# Reading an antibody interface on a YolD-like protein

The antibody Fv covers a helix of the YolD-like protein from Alkalihalobacillus, together with neighbouring strands and the end of the chain. This surface mixes hydrophobic side chains with acidic and polar ones. All structures here are predicted, and every effect on binding is a computed judgement of the modelled interface, not a measurement.

Target sequence: MNEHLKRGNLLWEGSRMFLPEHKEALLKQKEEEQKVPKPELDEQAFQEIGLVILDALNHTLPVRIDYWTLGNIKQAGGLVDRVNQREQQIHLETANGSLTLNFSDLINAELL

Starting design: VH: EVQLQQSGPELVKPGASVKVSCKASGYTFDDLDMYWVKQNHGESLEWIAYIAAFIDKTFYNQKFQGKATVTLDKSSSTAFMHLNSLTSEDSAVYYCARYYKGREFWGQGTLVTVSA VL: QAVVTQESALTTSPGETVTLTCRSSTGLDGRRHFLNWVQEKPDHLFSGLIGVTNNRFPGVPARFSGSLTGDKAVLTITGAQTEDEAIYFCALRYGDTWVFGGGTKLTVL

Modelled complex:
Amino acid sequence: MNEHLKRGNLLWEGSRMFLPEHKEALLKQKEEEQKVPKPELDEQAFQEIGLVILDALNHTLPVRIDYWTLGNIKQAGGLVDRVNQREQQIHLETANGSLTLNFSDLINAELL
Amino acid sequence: EVQLQQSGPELVKPGASVKVSCKASGYTFDDLDMYWVKQNHGESLEWIAYIAAFIDKTFYNQKFQGKATVTLDKSSSTAFMHLNSLTSEDSAVYYCARYYKGREFWGQGTLVTVSA
Amino acid sequence: QAVVTQESALTTSPGETVTLTCRSSTGLDGRRHFLNWVQEKPDHLFSGLIGVTNNRFPGVPARFSGSLTGDKAVLTITGAQTEDEAIYFCALRYGDTWVFGGGTKLTVL
Repeated sequence: MNEHLKRGNLLWEGSRMFLPEHKEALLKQKEEEQKVPKPELDEQAFQEIGLVILDALNHTLPVRIDYWTLGNIKQAGGLVDRVNQREQQIHLETANGSLTLNFSDLINAELL
Repeated sequence: EVQLQQSGPELVKPGASVKVSCKASGYTFDDLDMYWVKQNHGESLEWIAYIAAFIDKTFYNQKFQGKATVTLDKSSSTAFMHLNSLTSEDSAVYYCARYYKGREFWGQGTLVTVSA
Repeated sequence: QAVVTQESALTTSPGETVTLTCRSSTGLDGRRHFLNWVQEKPDHLFSGLIGVTNNRFPGVPARFSGSLTGDKAVLTITGAQTEDEAIYFCALRYGDTWVFGGGTKLTVL
């Protein structure tokens, strides 16, 4: 961060649409416009997701999980390595490595 | 080796209650879920209940609602089944059982005898 | 509520191939349906054999195999041994429910 240079370049900043600061701000605005609120699921929906995850864990079955993270809905497939009841987390082994998900962020689970 | 160790046999009078325990040992589980099963005289099996700690839910076979109550003590890795208002029809062997990562585990059974 | 039906008894000889069948009133191949086979040996000694229709559990002899067609599940013992004399239950798990068949008593003479 170089705060000292801002005062001398007012005219330059006004005419420079391609400054790194401007490009970065535009990209952040696009990301914020694409974000979705966290879906609200009722208790029965979470129960059904949890039962699918337990089936996948207990019988070593591949599962596909839809989850919310940081304003985005993402999908991951893999094997459930463990669940942590106290932390309310699941640990999924995917093709891209281990993924830890909070149960409260889950939207859907489906055995493959 | 993972083991499910159940409490010993019970001889009780009609109308009494009994509490059967099932302790999981030999390996640490992040989650402890458990099925309870009754083996009747004629060797038939009936599912009683399923307790799923991860989702904090217990599911009962409708036939056993009001008869059985299952609970879990997470700190001791022990599941419990309480049977109330016992009659001679409740005389049976009771099992805890679990599936985990492609393996099936059964307790050794707890004989409950209800006799006047 | 599903009803799971098995043969009550079967007799075979050492070295023979025997098949045990299991049927459900609600079908066996639906989503979230898991069909297991469990062996009970004398003195209430229960051991899982097959999970998810045909997945043999670790340590189970290769002579045991499972298959499923429609509403019929089959446990096959290829080359039965005298130690296979036992009661065999099929169990259907779907959702939060577990339903057992009546068990098949296998005698090996």

Binder residues carry the prefix HC (heavy chain) or LC (light chain), and unprefixed residues belong to the target. Numbering is sequential along each chain. Each step is compared with the working design, the best so far.

## Step 1: HC aspartate 30 to glycine, LC arginine 93 to tyrosine

The modelled interface deteriorates sharply, and no reliable pose emerges. HC Asp30 forms a salt bridge with Arg82, and LC Arg93 hydrogen-bonds to His59. Glycine cannot make that bridge, and tyrosine replaces a flexible cation with a rigid ring. Either could be responsible, and the starting design stays.

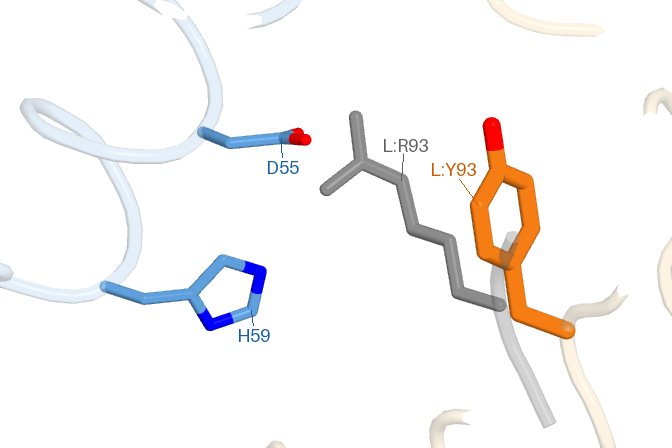
LC arginine 93 to tyrosine, laid onto the earlier pose near Asp55 and His59, with the old side chain gray, the new one orange and target residues blue. These views use one predicted model apiece and draw its polar contacts as dashes; a bond that most other predictions lack is treated as absent in the text.

## Step 2: HC tyrosine 100 to histidine, HC lysine 101 to threonine, LC asparagine 36 to serine

This set is dropped, as the modelled interface deteriorates badly and its geometry becomes uncertain. HC Tyr100 and HC Lys101 both lie against Leu57, and the lysine also pairs with Asp81. Threonine lacks the reach and charge for that pairing, a plausible cost. LC Asn36 has no consistent contact to lose.

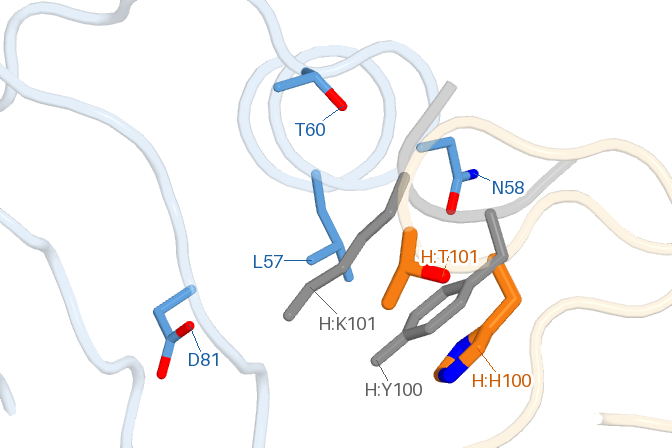
HC lysine 101 to threonine and HC tyrosine 100 to histidine, with Leu57, Asn58, Thr60 and Asp81.

## Step 3: LC aspartate 29 to glycine, LC phenylalanine 34 to leucine

The modelled interface improves, and this becomes the working design. LC Leu34 keeps the ring's contacts with Asp55 and Leu61, and trades Leu111 for His59. LC Arg32 now reaches Leu111 and forms a salt bridge with Glu48, while LC Arg93 loses its hydrogen bond to His59.

A smaller side chain may let the loop settle closer. LC position 29 makes no steady contact in either form, but glycine could also reshape the loop, so the credit cannot be divided.

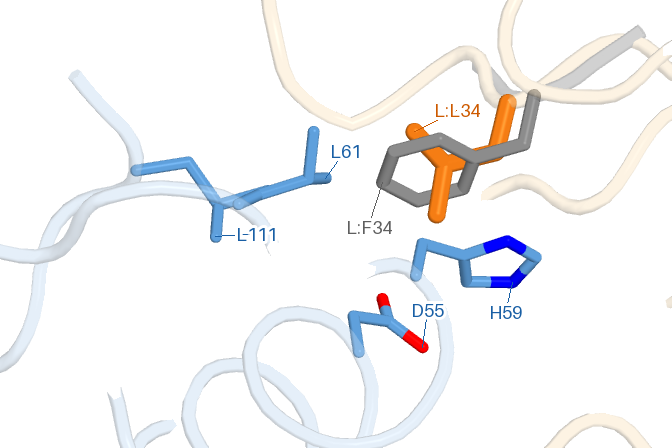
LC phenylalanine 34 to leucine, with Asp55, His59, Leu61 and Leu111.

## Step 4: HC glycine 102 to alanine, HC arginine 103 to leucine, LC leucine 34 to tryptophan

Here the modelled interface deteriorates severely, leaving no trustworthy pose, and nothing is kept. The backbone of HC Gly102 hydrogen-bonds to Asn58 and Thr60, and a methyl group could disturb that close approach. Tryptophan may overfill the LC 34 site, which accepts phenylalanine and leucine. HC Arg103 only grazes Asn58.

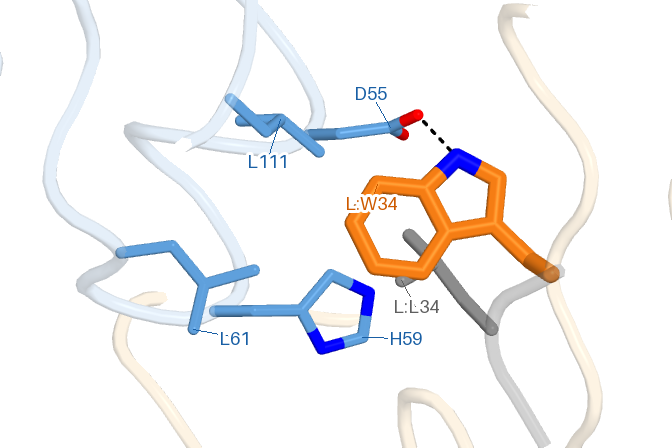
LC leucine 34 to tryptophan, with Asp55, His59, Leu61 and Leu111.

## Step 5: HC lysine 101 to threonine, LC arginine 93 to alanine

A steep deterioration of the modelled interface rules this pair out, and the Fv cannot be placed with confidence. In the working design, HC Lys101 forms a salt bridge with Asp81 and LC Arg93 with Asp55. Removing both cations probably leaves these acids without partners, though their separate costs are unknown.

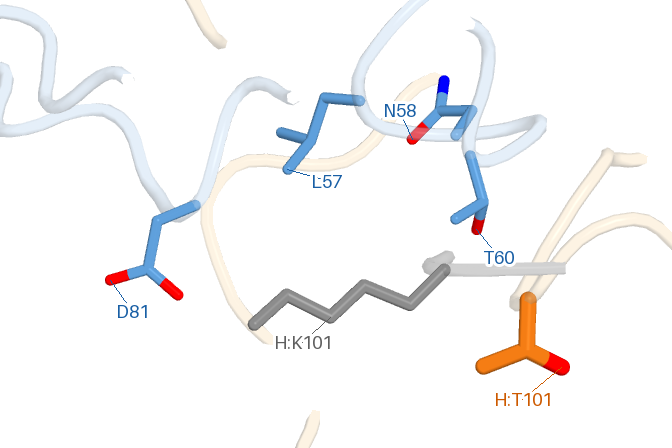
HC lysine 101 to threonine, with Leu57, Asn58, Thr60 and Asp81.

## Step 6: HC phenylalanine 59 to tryptophan, HC tyrosine 100 to asparagine, LC arginine 31 to tyrosine

The working design stands, because the modelled interface deteriorates greatly and yields no dependable pose. HC Phe59 rests on Gln47 and Leu51, HC Tyr100 on Leu57, and LC Arg31 on Leu111 and Leu112. Tryptophan may crowd the helix, while asparagine offers Leu57 little hydrophobic surface.

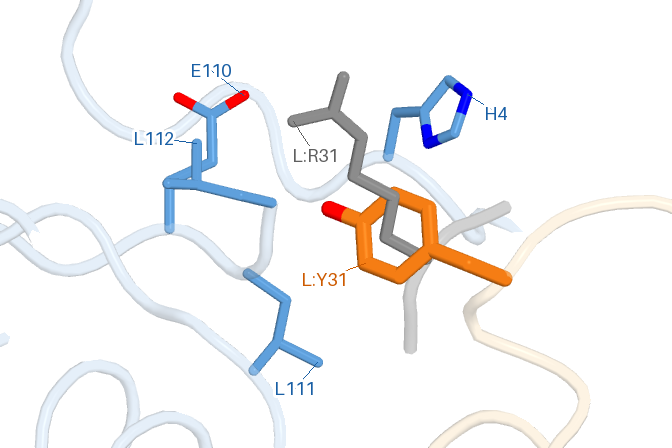
LC arginine 31 to tyrosine, with His4, Glu110, Leu111 and Leu112.

## Step 7: HC isoleucine 55 to leucine, HC arginine 103 to asparagine, LC aspartate 96 to proline

With these mutations the modelled interface improves, and all three enter the working design. HC Leu55 stays on Gly50 and Leu51 and exchanges Phe103 for Leu54. LC Pro96 packs against Leu51, which the aspartate only brushed, while HC position 103 remains marginal.

Elsewhere, HC Asp31 gains a hydrogen bond to the Gln85 backbone, and LC Arg93 regains its bond to His59. Better nonpolar cover of the helix leucines is a reasonable explanation, but no mutation is tested alone.

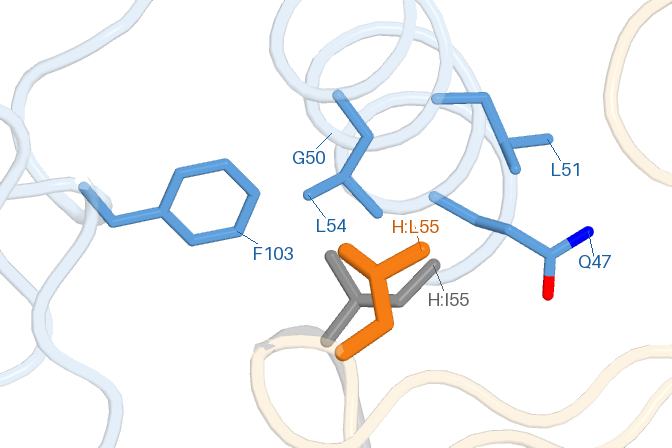
HC isoleucine 55 to leucine, with Gln47, Gly50, Leu51, Leu54 and Phe103.

## Step 8: HC methionine 34 to isoleucine, HC tyrosine 99 to histidine

The modelled interface is essentially unchanged, so the pair is not adopted. HC His99 lies against Asn58 and His59 as the tyrosine does, suggesting that either ring suits this polar patch. HC position 34 has no steady target contact before or after.

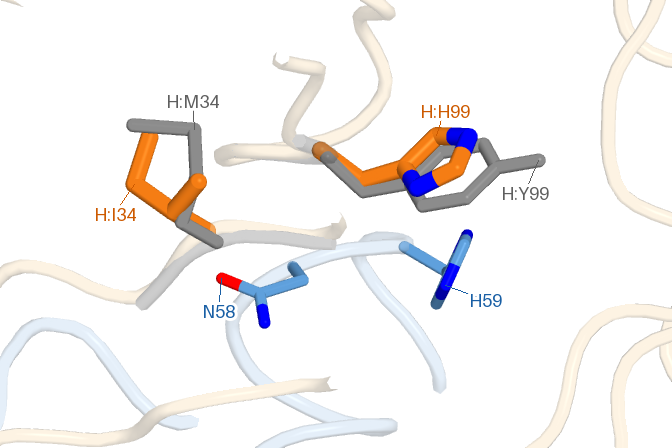
HC tyrosine 99 to histidine and HC methionine 34 to isoleucine, with Asn58 and His59.

## Step 9: HC phenylalanine 54 to methionine, LC arginine 93 to glycine

The modelled interface deteriorates markedly, and the pair is discarded. HC Phe54 sits between helix and strands, touching Leu54, Val83, Asn84, Gln85, Ile90 and Phe103, with a backbone hydrogen bond to Gln88. Methionine shifts toward Phe46, Gly50 and Ile53 on the helix and gives up most strand contacts. LC Gly93 loses the arginine's links to Asp55 and His59. Both losses may contribute.

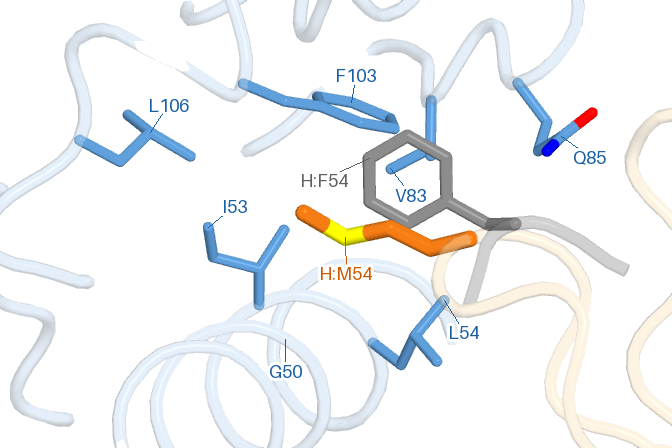
HC phenylalanine 54 to methionine, with Gly50, Ile53, Leu54, Val83, Gln85, Phe103 and Leu106.

## Step 10: HC aspartate 33 to glycine, HC tyrosine 50 to phenylalanine, LC proline 96 to lysine

These are set aside after a large deterioration of the modelled interface, with no credible pose. Glycine removes the side chain through which HC Asp33 hydrogen-bonds to Asn58, and lysine brings charge to where LC Pro96 meets Leu51. HC Tyr50, which loses its hydroxyl, only skims the helix.

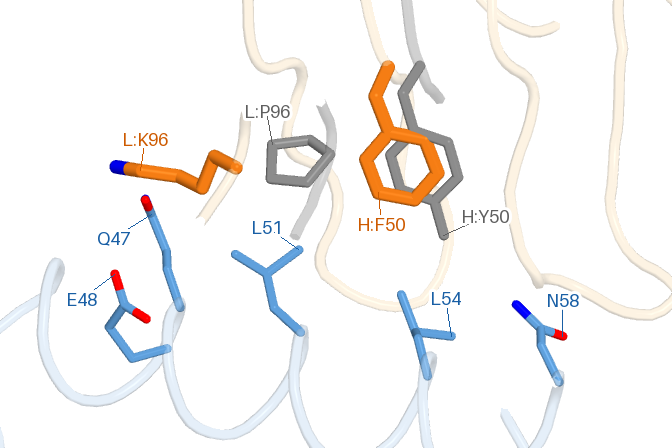
HC tyrosine 50 to phenylalanine and LC proline 96 to lysine, with Gln47, Glu48, Leu51, Leu54 and Asn58.

## Step 11: HC methionine 34 to isoleucine, HC tyrosine 99 to histidine, LC arginine 31 to proline

The modelled interface holds about level, and the working design is retained. This is step 8 plus LC Pro31, which gives up the arginine's packing and hydrogen bond at Leu112 and scarcely reaches Leu111. HC His99 keeps His59 but not Asn58. The contact with the target's last residue therefore appears dispensable.

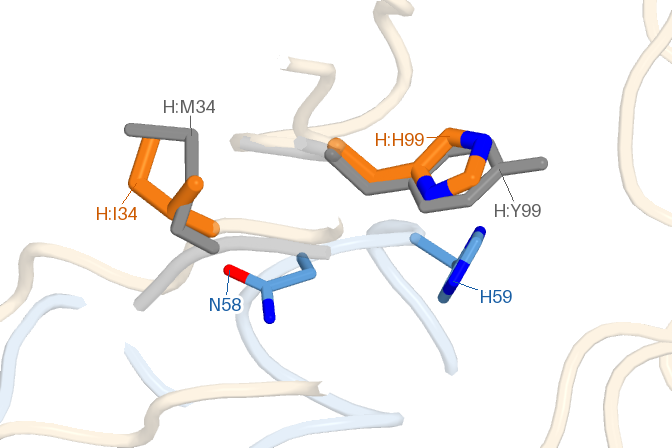
HC tyrosine 99 to histidine and HC methionine 34 to isoleucine, beside Asn58 and His59.

## Step 12: HC leucine 55 to phenylalanine, HC phenylalanine 59 to histidine

The modelled interface deteriorates heavily, with no settled pose, and neither mutation is kept. HC Leu55 fits against the helix at Gly50, where isoleucine also fits but a ring may be too bulky. Histidine at HC 59 would give Leu51 a more polar neighbour.

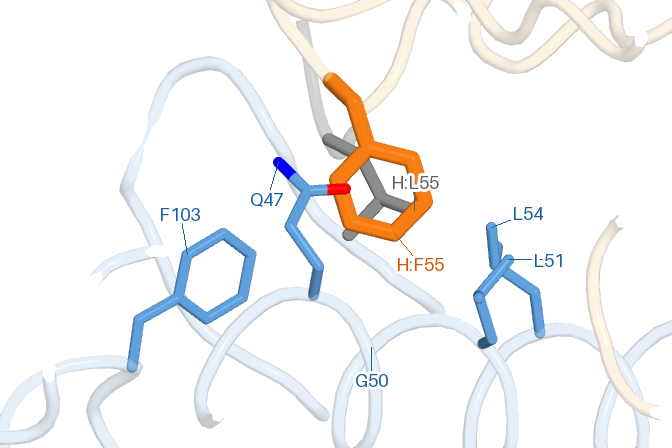
HC leucine 55 to phenylalanine, with Gln47, Gly50, Leu51, Leu54 and Phe103.

## Step 13: HC aspartate 31 to tyrosine, HC phenylalanine 54 to isoleucine, LC arginine 32 to histidine

A pronounced deterioration of the modelled interface excludes this set. HC Ile54 retains only Leu54, Val83 and Phe103, apparently unable, like methionine, to span the ring's site. HC Tyr31 leaves Val83 and Gln85 for Leu54, Leu57 and Asn58, while HC Tyr100 and HC Lys101 lose Leu57. LC His32 makes no steady contact, forfeiting the salt bridges to Glu48 and Asp55.

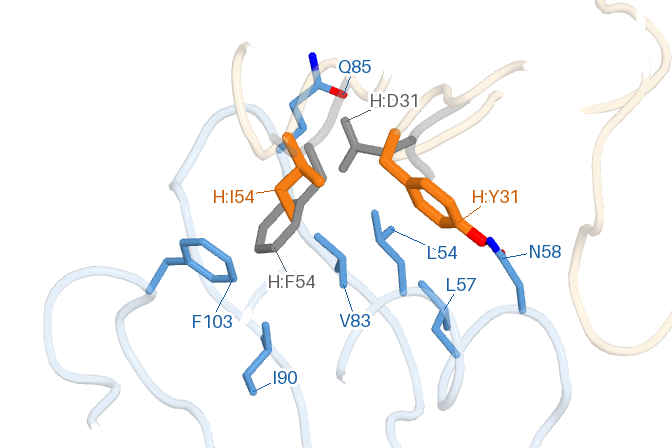
HC phenylalanine 54 to isoleucine and HC aspartate 31 to tyrosine, with Leu54, Leu57, Asn58, Val83, Gln85, Ile90 and Phe103.

## Step 14: HC alanine 52 to tyrosine, LC arginine 93 to glutamine

Again the modelled interface deteriorates sharply, no reliable pose forms, and the working design stays. HC Ala52 sits at the edge of contact with Leu54, perhaps with no room for a ring. Glutamine at LC 93 can hydrogen-bond but cannot replace the salt bridge to Asp55.

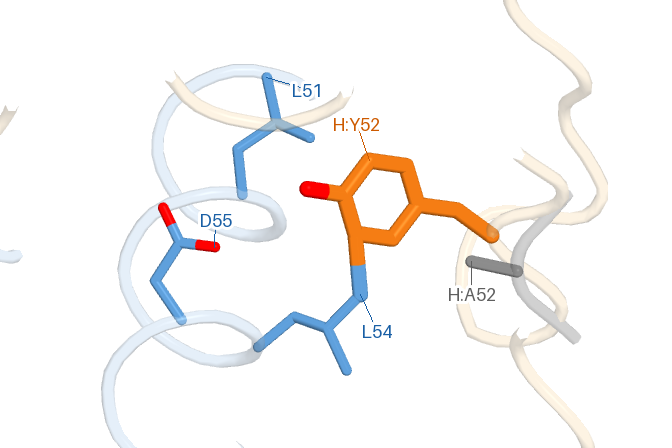
HC alanine 52 to tyrosine, with Leu51, Leu54 and Asp55.

## Step 15: HC aspartate 31 to glutamate, HC leucine 55 to arginine, LC valine 52 to aspartate

This combination is dropped, since the modelled interface deteriorates drastically and the pose is uncertain. It puts charges where HC Leu55 meets Leu51 and Leu54, and where LC Val52 meets His59 and Leu61. Burying them is probably costly. The longer glutamate may also disturb the HC Asp31 bond to Gln85.

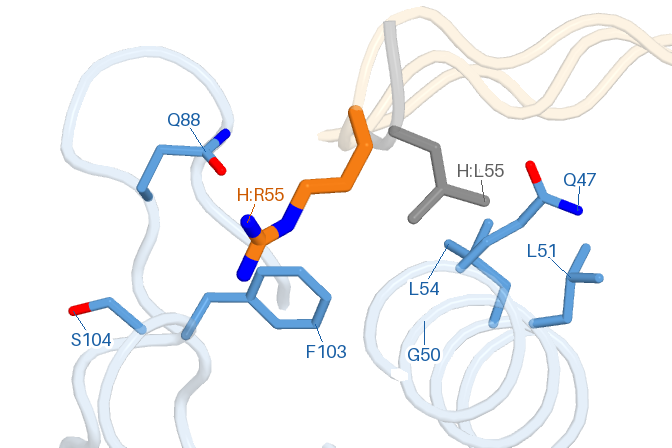
HC leucine 55 to arginine, laid onto the earlier pose, with Gln47, Gly50, Leu51, Leu54, Gln88, Phe103 and Ser104.

## Step 16: HC aspartate 33 to histidine, LC arginine 32 to asparagine

The modelled interface deteriorates substantially, and the pair is not kept. HC His33 still hydrogen-bonds to Asn58, but LC Asn32 loses the salt bridges to Glu48 and Asp55 and only brushes Val52 and Leu111. HC Tyr100 also leaves Leu57. The missing arginine is the more visible loss, although the histidine may contribute.

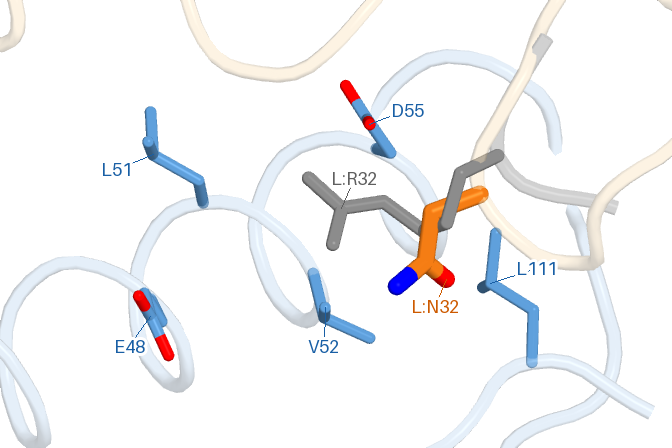
LC arginine 32 to asparagine, with Glu48, Leu51, Val52, Asp55 and Leu111.

## The resulting design

The best design is that of step 7, which includes the mutations of step 3. Its modelled interface is confidently predicted and far better than the starting one.

Final sequence: VH: EVQLQQSGPELVKPGASVKVSCKASGYTFDDLDMYWVKQNHGESLEWIAYIAAFLDKTFYNQKFQGKATVTLDKSSSTAFMHLNSLTSEDSAVYYCARYYKGNEFWGQGTLVTVSA VL: QAVVTQESALTTSPGETVTLTCRSSTGLGGRRHLLNWVQEKPDHLFSGLIGVTNNRFPGVPARFSGSLTGDKAVLTITGAQTEDEAIYFCALRYGPTWVFGGGTKLTVL

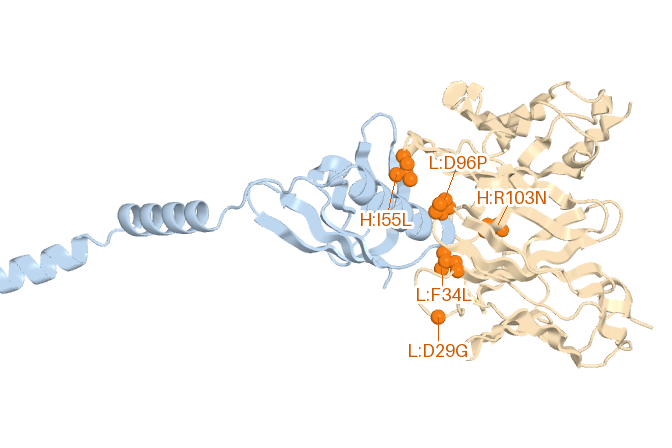
The whole final complex, with the target pale blue, the binder pale orange and side chains that differ from the start as orange spheres.

## What this target wants from a binder

Because the mutations come in groups, preferences at single positions are inferences. The predictions favor phenylalanine at HC 54, spanning Leu54, Val83, Ile90 and Phe103. Around Leu51 they favor nonpolar cover from HC Leu55, HC Phe59 and LC Pro96, and beside Leu61 the modest LC Leu34 and LC Val52.

They also favor long cations facing the target's acids: LC Arg32 at Glu48 and Asp55, LC Arg93 at Asp55, and HC Lys101 at Asp81. The backbone of HC Lys101 and HC Gly102 hydrogen-bonds around Asn58, with HC Tyr100 covering Leu57. HC 34, HC 99 and LC 31 tolerate some change.

The predictions argue against shortening or neutralizing those cations, crowding the helix with larger rings, and placing charge against its leucines.